# Antibody design against transcription-repair coupling factor from Chitinophagaceae

Target sequence: MELKNSFVHHVYFWLKNPESKEDLQKLVEGLQVLSVVKEIKAFHIGKPAPTNREVIDSSYAVSWLNVFETEEDERIYQSHPLHLKFIADYSMLWQKVIVYDSLQF

Starting Fv (VH and VL, each numbered sequentially): VH: QVQLQQSGAEVKKPGESLKISCKGSGYDFTTSNIGWVRQMPGKGLEWMGIISPKFGRTRYSPSFQGQVTISADKSISTAYMQWSSLKASDTAMYYCARFQIIVKLVDGEYTLEIEVIWGQGTMVTVSS VL: DIQMTQSPSTLSASVGDRVTITCRASQSIGILLAWYQQKPGKAPKLLIYQASKLESGVPSRFSGSESGTEFTLTISSLQPDDFATYYCQQYRIGPYTFGQGTKLEIK

Here is the predicted structure of the unmutated complex.
């Protein structure tokens, strides 16, 4: 099935303390709360899969995939109080994030 | 009752180290973040950074990154600010604040509020 | 980082006057702005949050409004207790920056 008329917002997180299972669990719990934002059409909270090829980057801790219907809905998500609260409370856990935003062709 | 008690005034010379404290009482110290604010004599308020006692992690304003160390010891409900080598330009009043951003759902809409409780301030004077 | 530009830096007024203090954000912060009052030697006191909501115990002569990235604190009838320095602070995204302050002096 093709995702039609969609904006894909995909975030990868690297933890400041990548060996901390507690920090990992806290980040996942924060994302679960964030996932209730109604503009999110679909989401996935993932960990690196056990795949091993040269093109695979498995160095991240958490993958946060979001599907929005429109660019406007993603913009509403970015300014949403739950999202701002998530950043305020959890951003101390990660060293960096990489974001891939994409539109349907 | 929620209170933040800061350590007493300090008079120091350039190059000396210093650690000042901010002790919370009347609440669970790990439920709220502690922000730090500088006010140079006759000047405005400057946000320095914030620590989560729950996570033991900090975020600094860029101009303060590497200039000070913010830390906490949750076993004694205390946050700290530390200089390894003071400069005359560090002369200022330093406030800690229990700074809490709260999501509320009001009439079907999410809102973002703040609650803030300030410490009394610690005056740090650095002169030769 | 979000810069808050506050004006004027000093304001002289008389008891009973209507006074207005302005902050401008360098980018959109929605309504996520607070106003503080500070008297000499004291910690700041929160007056207004969400750009326009009065903190409990703050007199109704204080009000806040917003238009885009411009925010206004108004005191409708200035009282002797209102002579202080006022600061805005954005709390949308850290670092939670303050405006430069406005000193309100008795004329």
């Amino acid at each position: 099935m093709e995702l039609k008329n969609s904006f894909v917002h995909h975030v990868y997180f690297w933890l400041k303390n990548p060996e901390s299972k507690e920090d990992l669990q806290k980040l996942v719990e924060g994302l679960q709360v964030l996932s209730v934002v109604k503009e999110i059409k679909a989401f996935h909270i993932g960990k690196p899969a056990p795949t091993n090829r040269e093109v695979i980057d498995s160095s991240y801790a958490v993958s946060w995939l979001n599907v929005f219907e429109t660019e406007e809905d993603e913009r509403i998500y970015q300014s949403h109080p739950l999202h701002l609260k998530f950043i305020a409370d959890y951003s101390m856990l990660w060293q960096k994030v990489i974001v891939y935003d994409s539109l349907q062709f | 009752q929620v209170q933040l008690q800061q350590s007493g005034a300090e008079v120091k010379k350039p190059g000396e180290s210093l650690k000042i404290s901010c002790k919370g009482s009347g609440y669970d110290f790990t439920t709220s973040n502690i922000g730090w604010v500088r006010q140079m004599p006759g000047k405005g308020l400057e946000w320095m950074g914030i620590i989560s006692p729950k996570f033991g992690r900090t975020r600094y304003s860029p101009s303060f990154q590497g200039q000070v160390t913010i830390s906490a010891d949750k076993s004694i409900s205390t946050a700290y600010m530390q200089w390894s080598s003071l400069k005359a330009s560090d002369t200022a009043m330093y406030y800690c604040a229990r700074f809490q951003i709260i999501v509320k759902l009001v009439d079907g809409e999410y809102t973002l509020e703040i609650e803030v409780i300030w410490g009394q301030g610690t005056m740090v004077t650095v002169s030769s | 980082d979000i810069q808050m530009t506050q004006s004027p830096s000093t304001l002289s007024a008389s008891v009973g006057d209507r006074v207005t203090i302005t902050c401008r954000a360098s980018q959109s912060i929605g309504i996520l702005l607070a106003w503080y009052q500070q008297k000499p030697g004291k910690a700041p006191k929160l007056l207004i949050y969400q750009a326009s909501k009065l903190e409990s115990g703050v007199p109704s002569r204080f009000s806040g409004s917003e238009s885009g990235t411009e925010f206004t604190l108004t005191i409708s009838s200035l009282q002797p207790d209102d002579f202080a320095t006022y600061y805005c602070q954005q709390y949308r995204i850290g670092p939670y920056t303050f405006g430069q302050g406005t000193k309100l002096e008795i004329k």

All structures and binding changes here are computed predictions, unconfirmed by measurement.

## Design 1

Problem: VH R57, in CDR-H2, forms a salt bridge with target D23 and rests against M92. Briefly: R57S and binding?

Solution: Improves it, by prediction, so this becomes the template, the best design so far. Serine gives up the salt bridge but keeps M92, while VH R59 gains packing against target S91. A small side chain may let the loop settle closer.

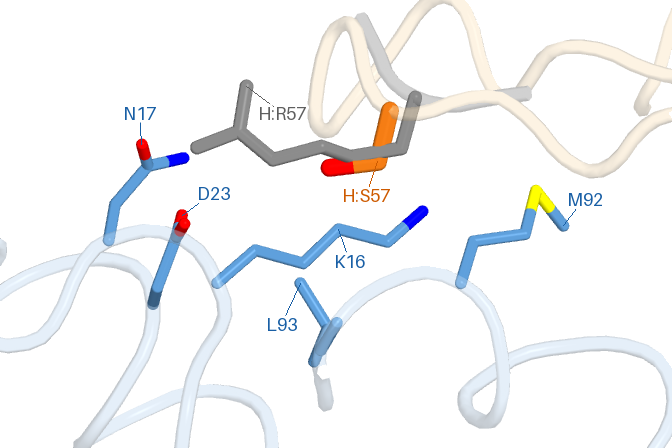
VH R57S near target K16, D23 and M92, with the old side chain gray, the new one orange and target residues blue. In every panel, a dashed line is a polar contact in that particular model; some don't hold up in repeat predictions, and the text doesn't count them.

## Design 2

Problem: VH T58 makes a backbone hydrogen bond to target K16, VH L112 contacts target P81 and L84, and VL L32 grazes L84. Would VH T58S and L112I with VL L32I hurt the binder's grip?

Solution: No, predicted binding holds steady, and the template stays. The backbone bond survives, as it needs no particular side chain. VH I112 loses target L84 while VL I32 presses against it, perhaps compensating.

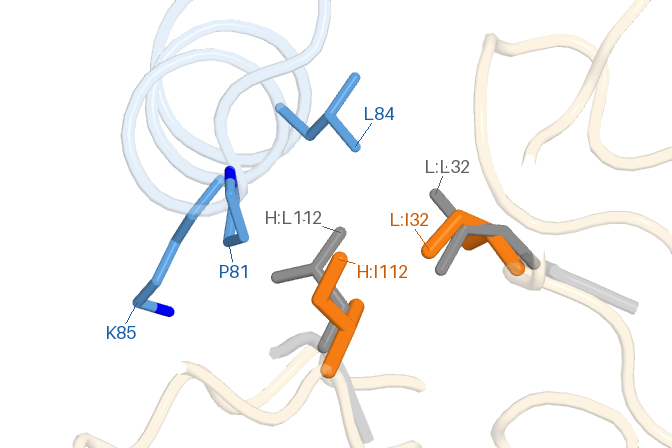
VH L112I and VL L32I beside target P81, L84 and K85.

## Design 3

Problem: VH N33 brushes target A88, D89 and M92, VH I51 brushes M92, and VH S57 lies against it. In what direction, if any, would VH N33H, I51L and S57V move binding?

Solution: Sharply downward, by prediction; the template stays. No reliable pose emerges. Crowding around target M92 is plausible, but no single edit can be blamed.

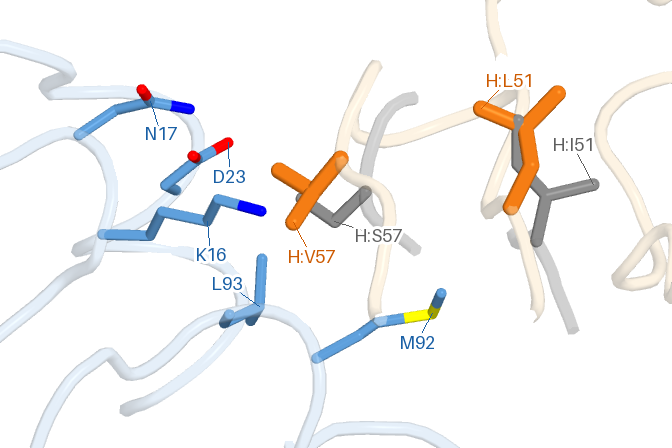
VH S57V and I51L near target D23, M92 and L93.

## Design 4

Problem: In CDR-H3, VH Y110 covers target H80, P81 and L82, and VH L112 contacts P81 and L84. VL E55 has no lasting contact. Briefly: VH Y110S and L112A with VL E55Q, and binding?

Solution: Impairs it, in the model, so the template stays. Both shortened VH residues retain only target P81. Losing the aromatic ring's broad cover may be the cost, though it is not tested alone.

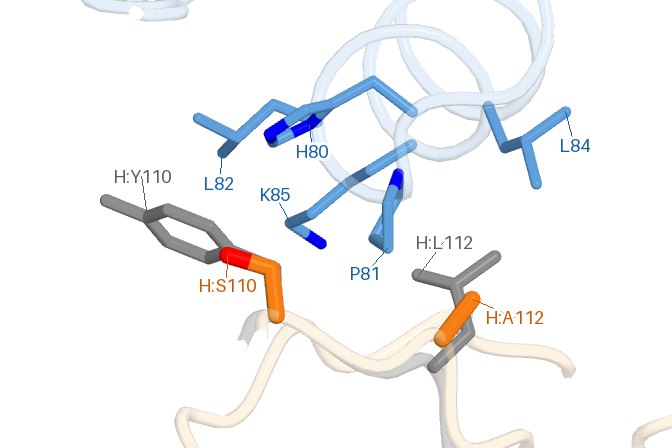
VH Y110S and L112A beside target H80, P81, L82 and L84.

## Design 5

Problem: VH F55 sits against target K26, Y90 and L93, and VH L112 against P81 and L84. Would VH F55L with L112A weaken the grip?

Solution: No, it is predicted to improve, and both edits enter the template. VH L55 keeps target K26 and L93, VH A112 keeps P81, and VL L32 firms up on L84. VH N33 gains a hydrogen bond to target A88's backbone. Trimming bulk may improve the fit, although either edit could be responsible.

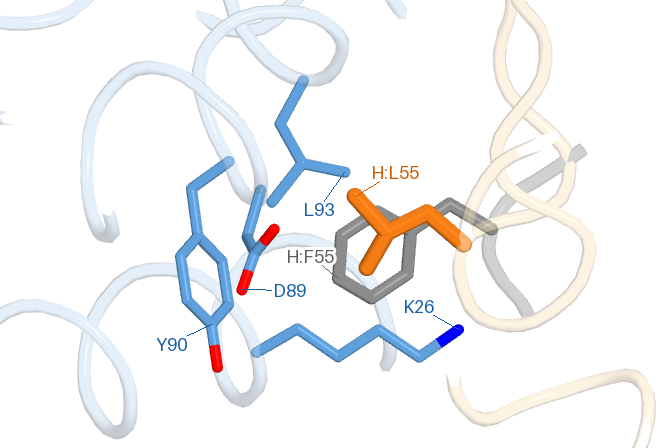
VH F55L among target K26, Y90 and L93.

## Design 6

Problem: VH R59 hydrogen-bonds to the backbone of target S91 and W94 and leans on M92, but lies near the similarly charged K16. Which way, if any, would R59L move binding?

Solution: Neither way, by prediction; the template stays. Leucine only skims target K16, S91 and M92, while VH L55 gains M92. Relief from charge repulsion may offset the lost hydrogen bonds.

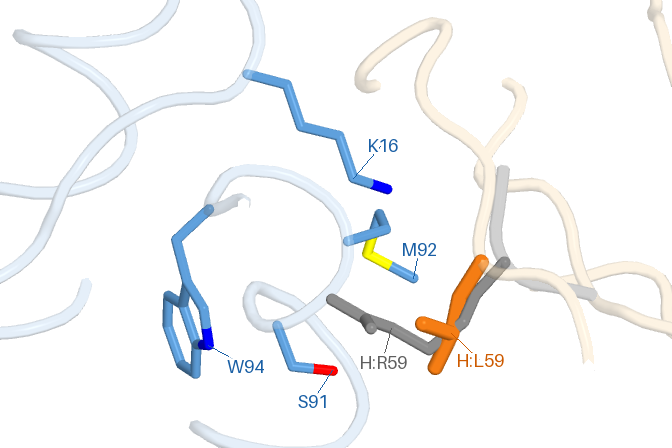
VH R59L near target K16, S91, M92 and W94.

## Design 7

Problem: VH I101 contacts target L84, K85 and A88, with a backbone hydrogen bond to K85. VL Y91 has no lasting contact. Briefly: VH I101L with VL Y91H, and binding?

Solution: No appreciable effect is predicted, and the template stays. Leucine loses target A88 but keeps the rest, and histidine makes no stable contact. Similar hydrophobic shapes seem to serve equally at VH 101.

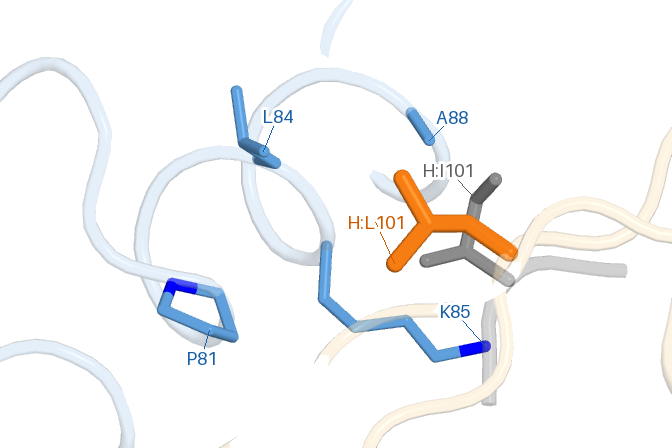
VH I101L beside target L84, K85 and A88.

## Design 8

Problem: VH I50 grazes target M92, VH S52 rests on it, and VH V103 meets target P81, L82 and K85. Would VH I50V, S52T and V103L hurt the grip?

Solution: Yes, predicted binding weakens greatly; the template stays. The model cannot place the antibody with confidence. Threonine and leucine each add a carbon at an existing contact, so these sites may have little spare room.

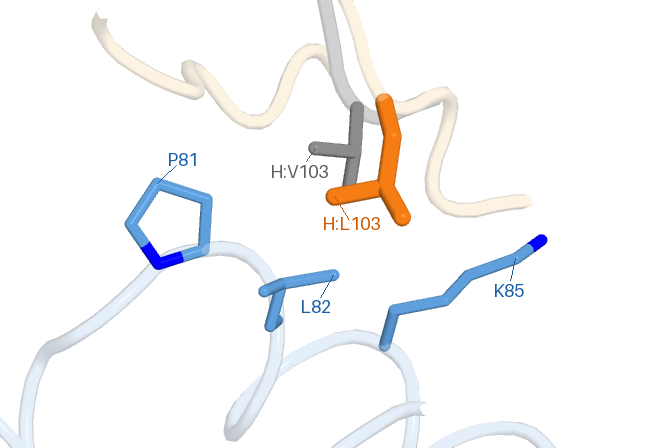
VH V103L beside target P81, L82 and K85.

## Design 9

Problem: VH D107 and VL G94 have no lasting contacts, and VL Y96 brushes target A88. In what direction, if any, would VH D107N with VL G94L and Y96R move binding?

Solution: Upward, by prediction, and all three join the template. VL L94 lightly touches target S91 and M92, and VL R96 still brushes A88. VH I50 and L55 now pack against M92, though VH N33 loses its hydrogen bond. Better enclosure of the nonpolar methionine may explain the gain, which belongs to the group.

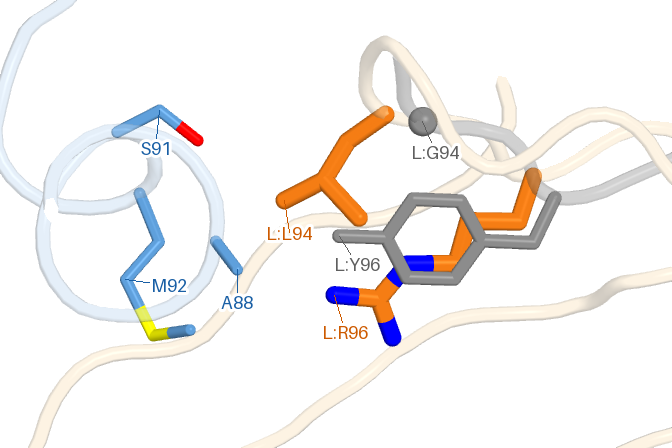
VL G94L and Y96R near target A88, S91 and M92.

## Design 10

Problem: VH K104, VH I114 and VL G30 all lack stable target contacts. Briefly: VH K104T and I114V with VL G30Y, and binding?

Solution: Essentially no effect in the model; the template stays. VL Y30 reaches target Q78, and VL R92 hydrogen-bonds to it. These apparently peripheral contacts bring no net gain.

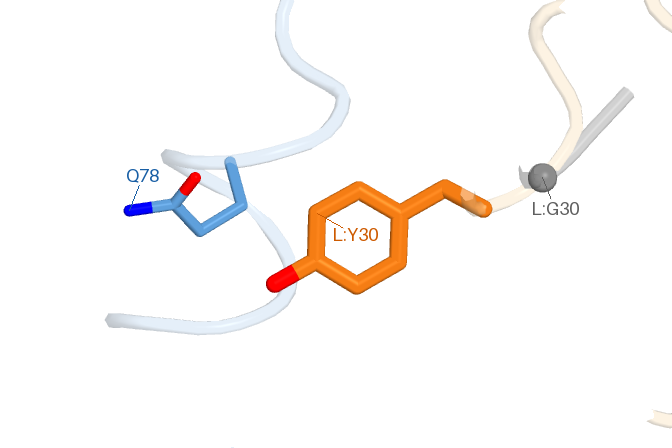
VL G30Y beside target Q78.

## Design 11

Problem: VH L55 nestles among target K26, Y90, M92 and L93. VH N33 grazes target A88, D89 and M92, and VL R96 grazes A88. Would VH N33L and L55P with VL R96Y hurt the grip?

Solution: Yes, severely, by prediction; the template stays. No dependable pose results. Proline restricts the backbone and could distort CDR-H2, though the other edits may contribute.

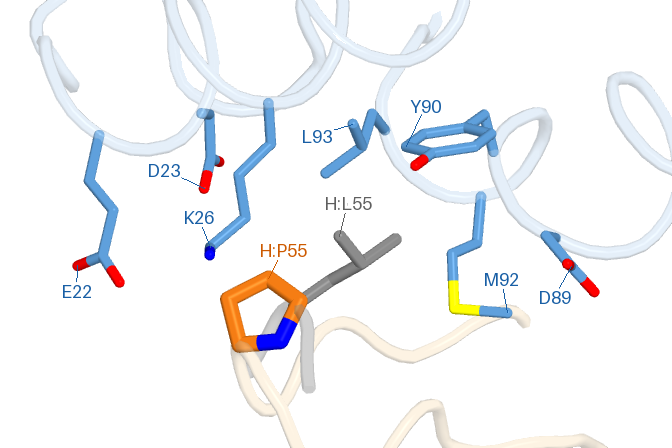
VH L55P, superimposed on the template's pose, near target K26, Y90, M92 and L93.

## Design 12

Problem: VH L55 contacts target K26, Y90, M92 and L93. Which way, if any, would the reversion L55F move binding?

Solution: Downward, by prediction, so leucine stays. Phenylalanine keeps the other contacts but loses target M92, as does VH I50. This lone edit suggests that leucine fits the hydrophobic patch better than a flat ring, and probably helped design 5.

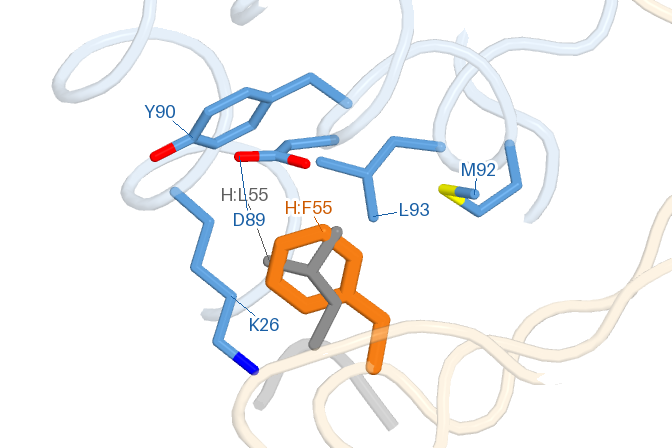
VH L55F among target K26, Y90, M92 and L93.

## Design 13

Problem: Neither VH G56 nor VL I93 holds a target contact. Briefly: VH G56S with VL I93Q, and binding?

Solution: No real change is predicted, and the template stays. Serine skims target K26, and VH L55 gains a backbone hydrogen bond to that lysine. An exposed bond may add little because water competes for it.

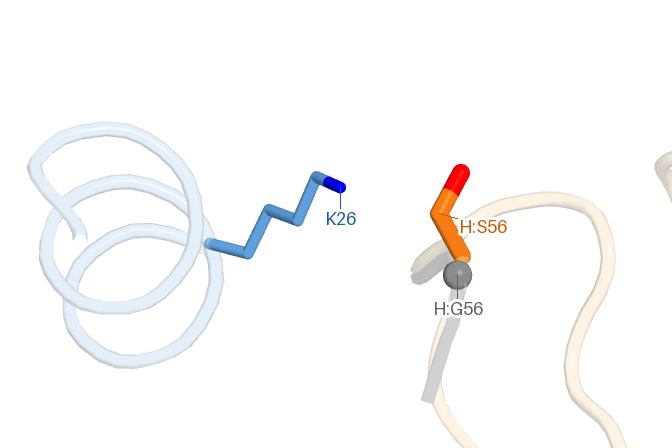
VH G56S beside target K26.

## Design 14

Problem: VH I50 rests on target M92, VH L55 on K26, Y90, M92 and L93, and VH V103 on P81, L82 and K85. Would VH I50N, L55I and V103W hurt the grip?

Solution: Yes, a large loss is predicted; the template stays. The pose becomes uncertain. Polarity at VH 50, altered branching at 55 and bulk at 103 could each disrupt close packing.

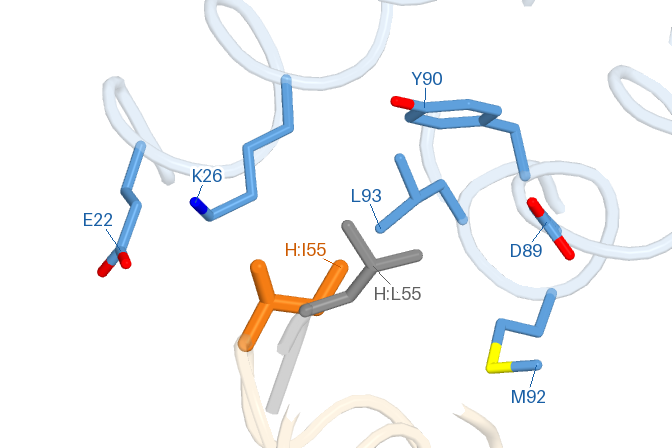
VH L55I, overlaid on the template's pose, near target K26, Y90, M92 and L93.

## Design 15

Problem: VH I101 contacts target K85 and A88, with a backbone hydrogen bond to K85. VL L32 sits on target L84, and VL R92 brushes I87. In what direction, if any, would VH I101K with VL L32F and R92H move binding?

Solution: Steeply downward in the model; the template stays. No trustworthy pose is found. Lysine beside target K85 may be repelled, or phenylalanine may crowd target L84.

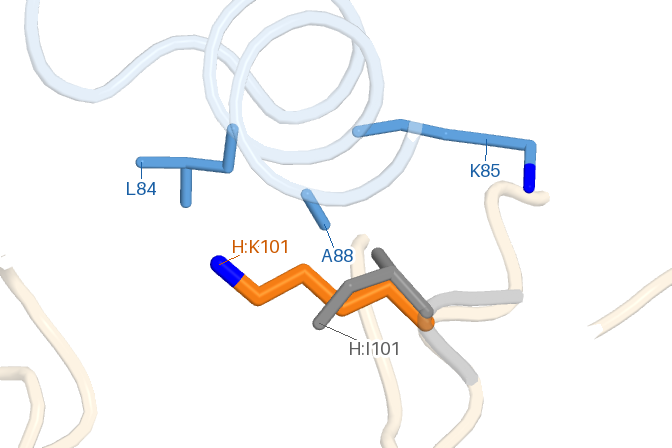
VH I101K near target L84, K85 and A88.

## Design 16

Problem: VH L55 lies against target K26, Y90, M92 and L93, and VH V103 against P81, L82 and K85. Briefly: VH L55N with V103Q, and binding?

Solution: Greatly impairs it, by prediction; the template stays. The antibody finds no convincing placement. Both edits put polar amides against largely nonpolar surfaces, where shedding water is probably costly.

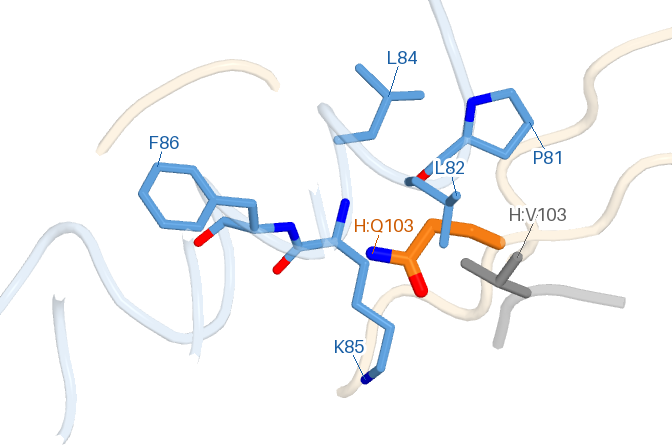
VH V103Q, laid over the template's pose, near target P81, L82 and K85.

## Design 17

Problem: VH S57 rests against target M92. Would S57W hurt the grip?

Solution: Yes, predicted binding falls sharply, and serine stays. Tryptophan contacts target K16 and N17 and hydrogen-bonds to D23, but both it and VH L55 lose M92. As with the original arginine, reaching D23 seems less valuable than a compact fit.

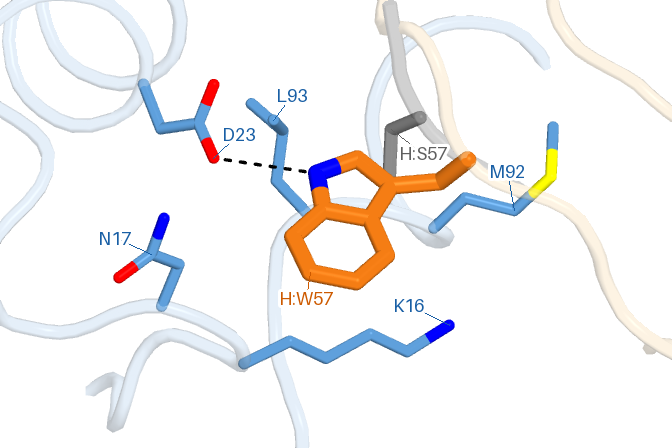
VH S57W near target K16, N17, D23 and M92.

## Design 18

Problem: VH Y110 covers target H80, P81 and L82, and VL L32 contacts target L84. Which way, if any, would VH Y110D with VL L32M move binding?

Solution: Downward, by prediction; the template stays. Methionine keeps target L84, while aspartate keeps H80 and P81 but loses L82. Design 4 also loses that contact, hinting that tyrosine's reach matters.

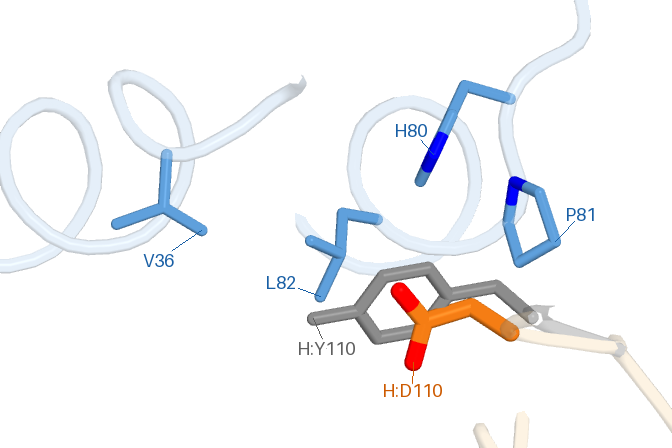
VH Y110D near target H80, P81 and L82.

## What this target wants from a binder

Design 9 is the best overall, carrying VH F55L, R57S, D107N and L112A with VL G94L and Y96R. It is predicted to bind far better than the start, with a moderately confident interface.

Final sequence: VH: QVQLQQSGAEVKKPGESLKISCKGSGYDFTTSNIGWVRQMPGKGLEWMGIISPKLGSTRYSPSFQGQVTISADKSISTAYMQWSSLKASDTAMYYCARFQIIVKLVNGEYTAEIEVIWGQGTMVTVSS VL: DIQMTQSPSTLSASVGDRVTITCRASQSIGILLAWYQQKPGKAPKLLIYQASKLESGVPSRFSGSESGTEFTLTISSLQPDDFATYYCQQYRILPRTFGQGTKLEIK

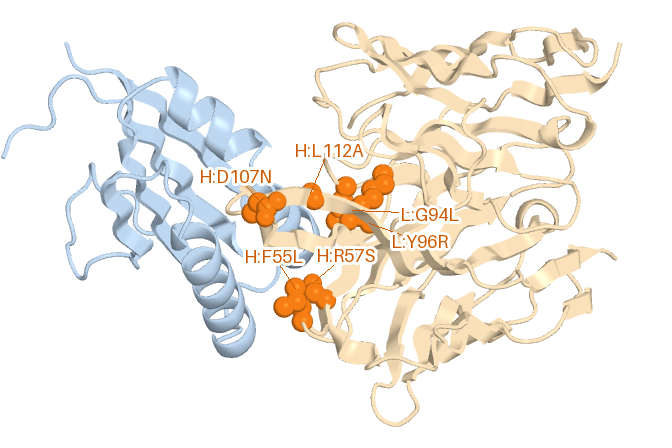
The final complex, with the target pale blue, the binder pale orange and changed side chains as orange spheres.

The predictions favor close packing around target M92 by VH I50, S52, L55, S57 and R59. The clearest preferences are leucine over phenylalanine at VH 55 and small serine over arginine or tryptophan at VH 57. Hydrogen bonds from VH K54, T58 and R59 border this patch, although R59 can give way to leucine.

Along target H80 to A88, they favor isoleucine or leucine at VH 101, compact valine at VH 103, tyrosine at VH 110 and an aliphatic residue at VL 32. Alanine suffices at VH 112. These preferences are less certain because they come from combined edits.

The predictions argue against bulk at VH 57 and, more tentatively, against polar residues at VH 50, 55, 101 or 103, proline at 55, enlarging 103 or shortening 110. Extra contacts at the rim bring no predicted benefit here, and are best not bought at the expense of target M92.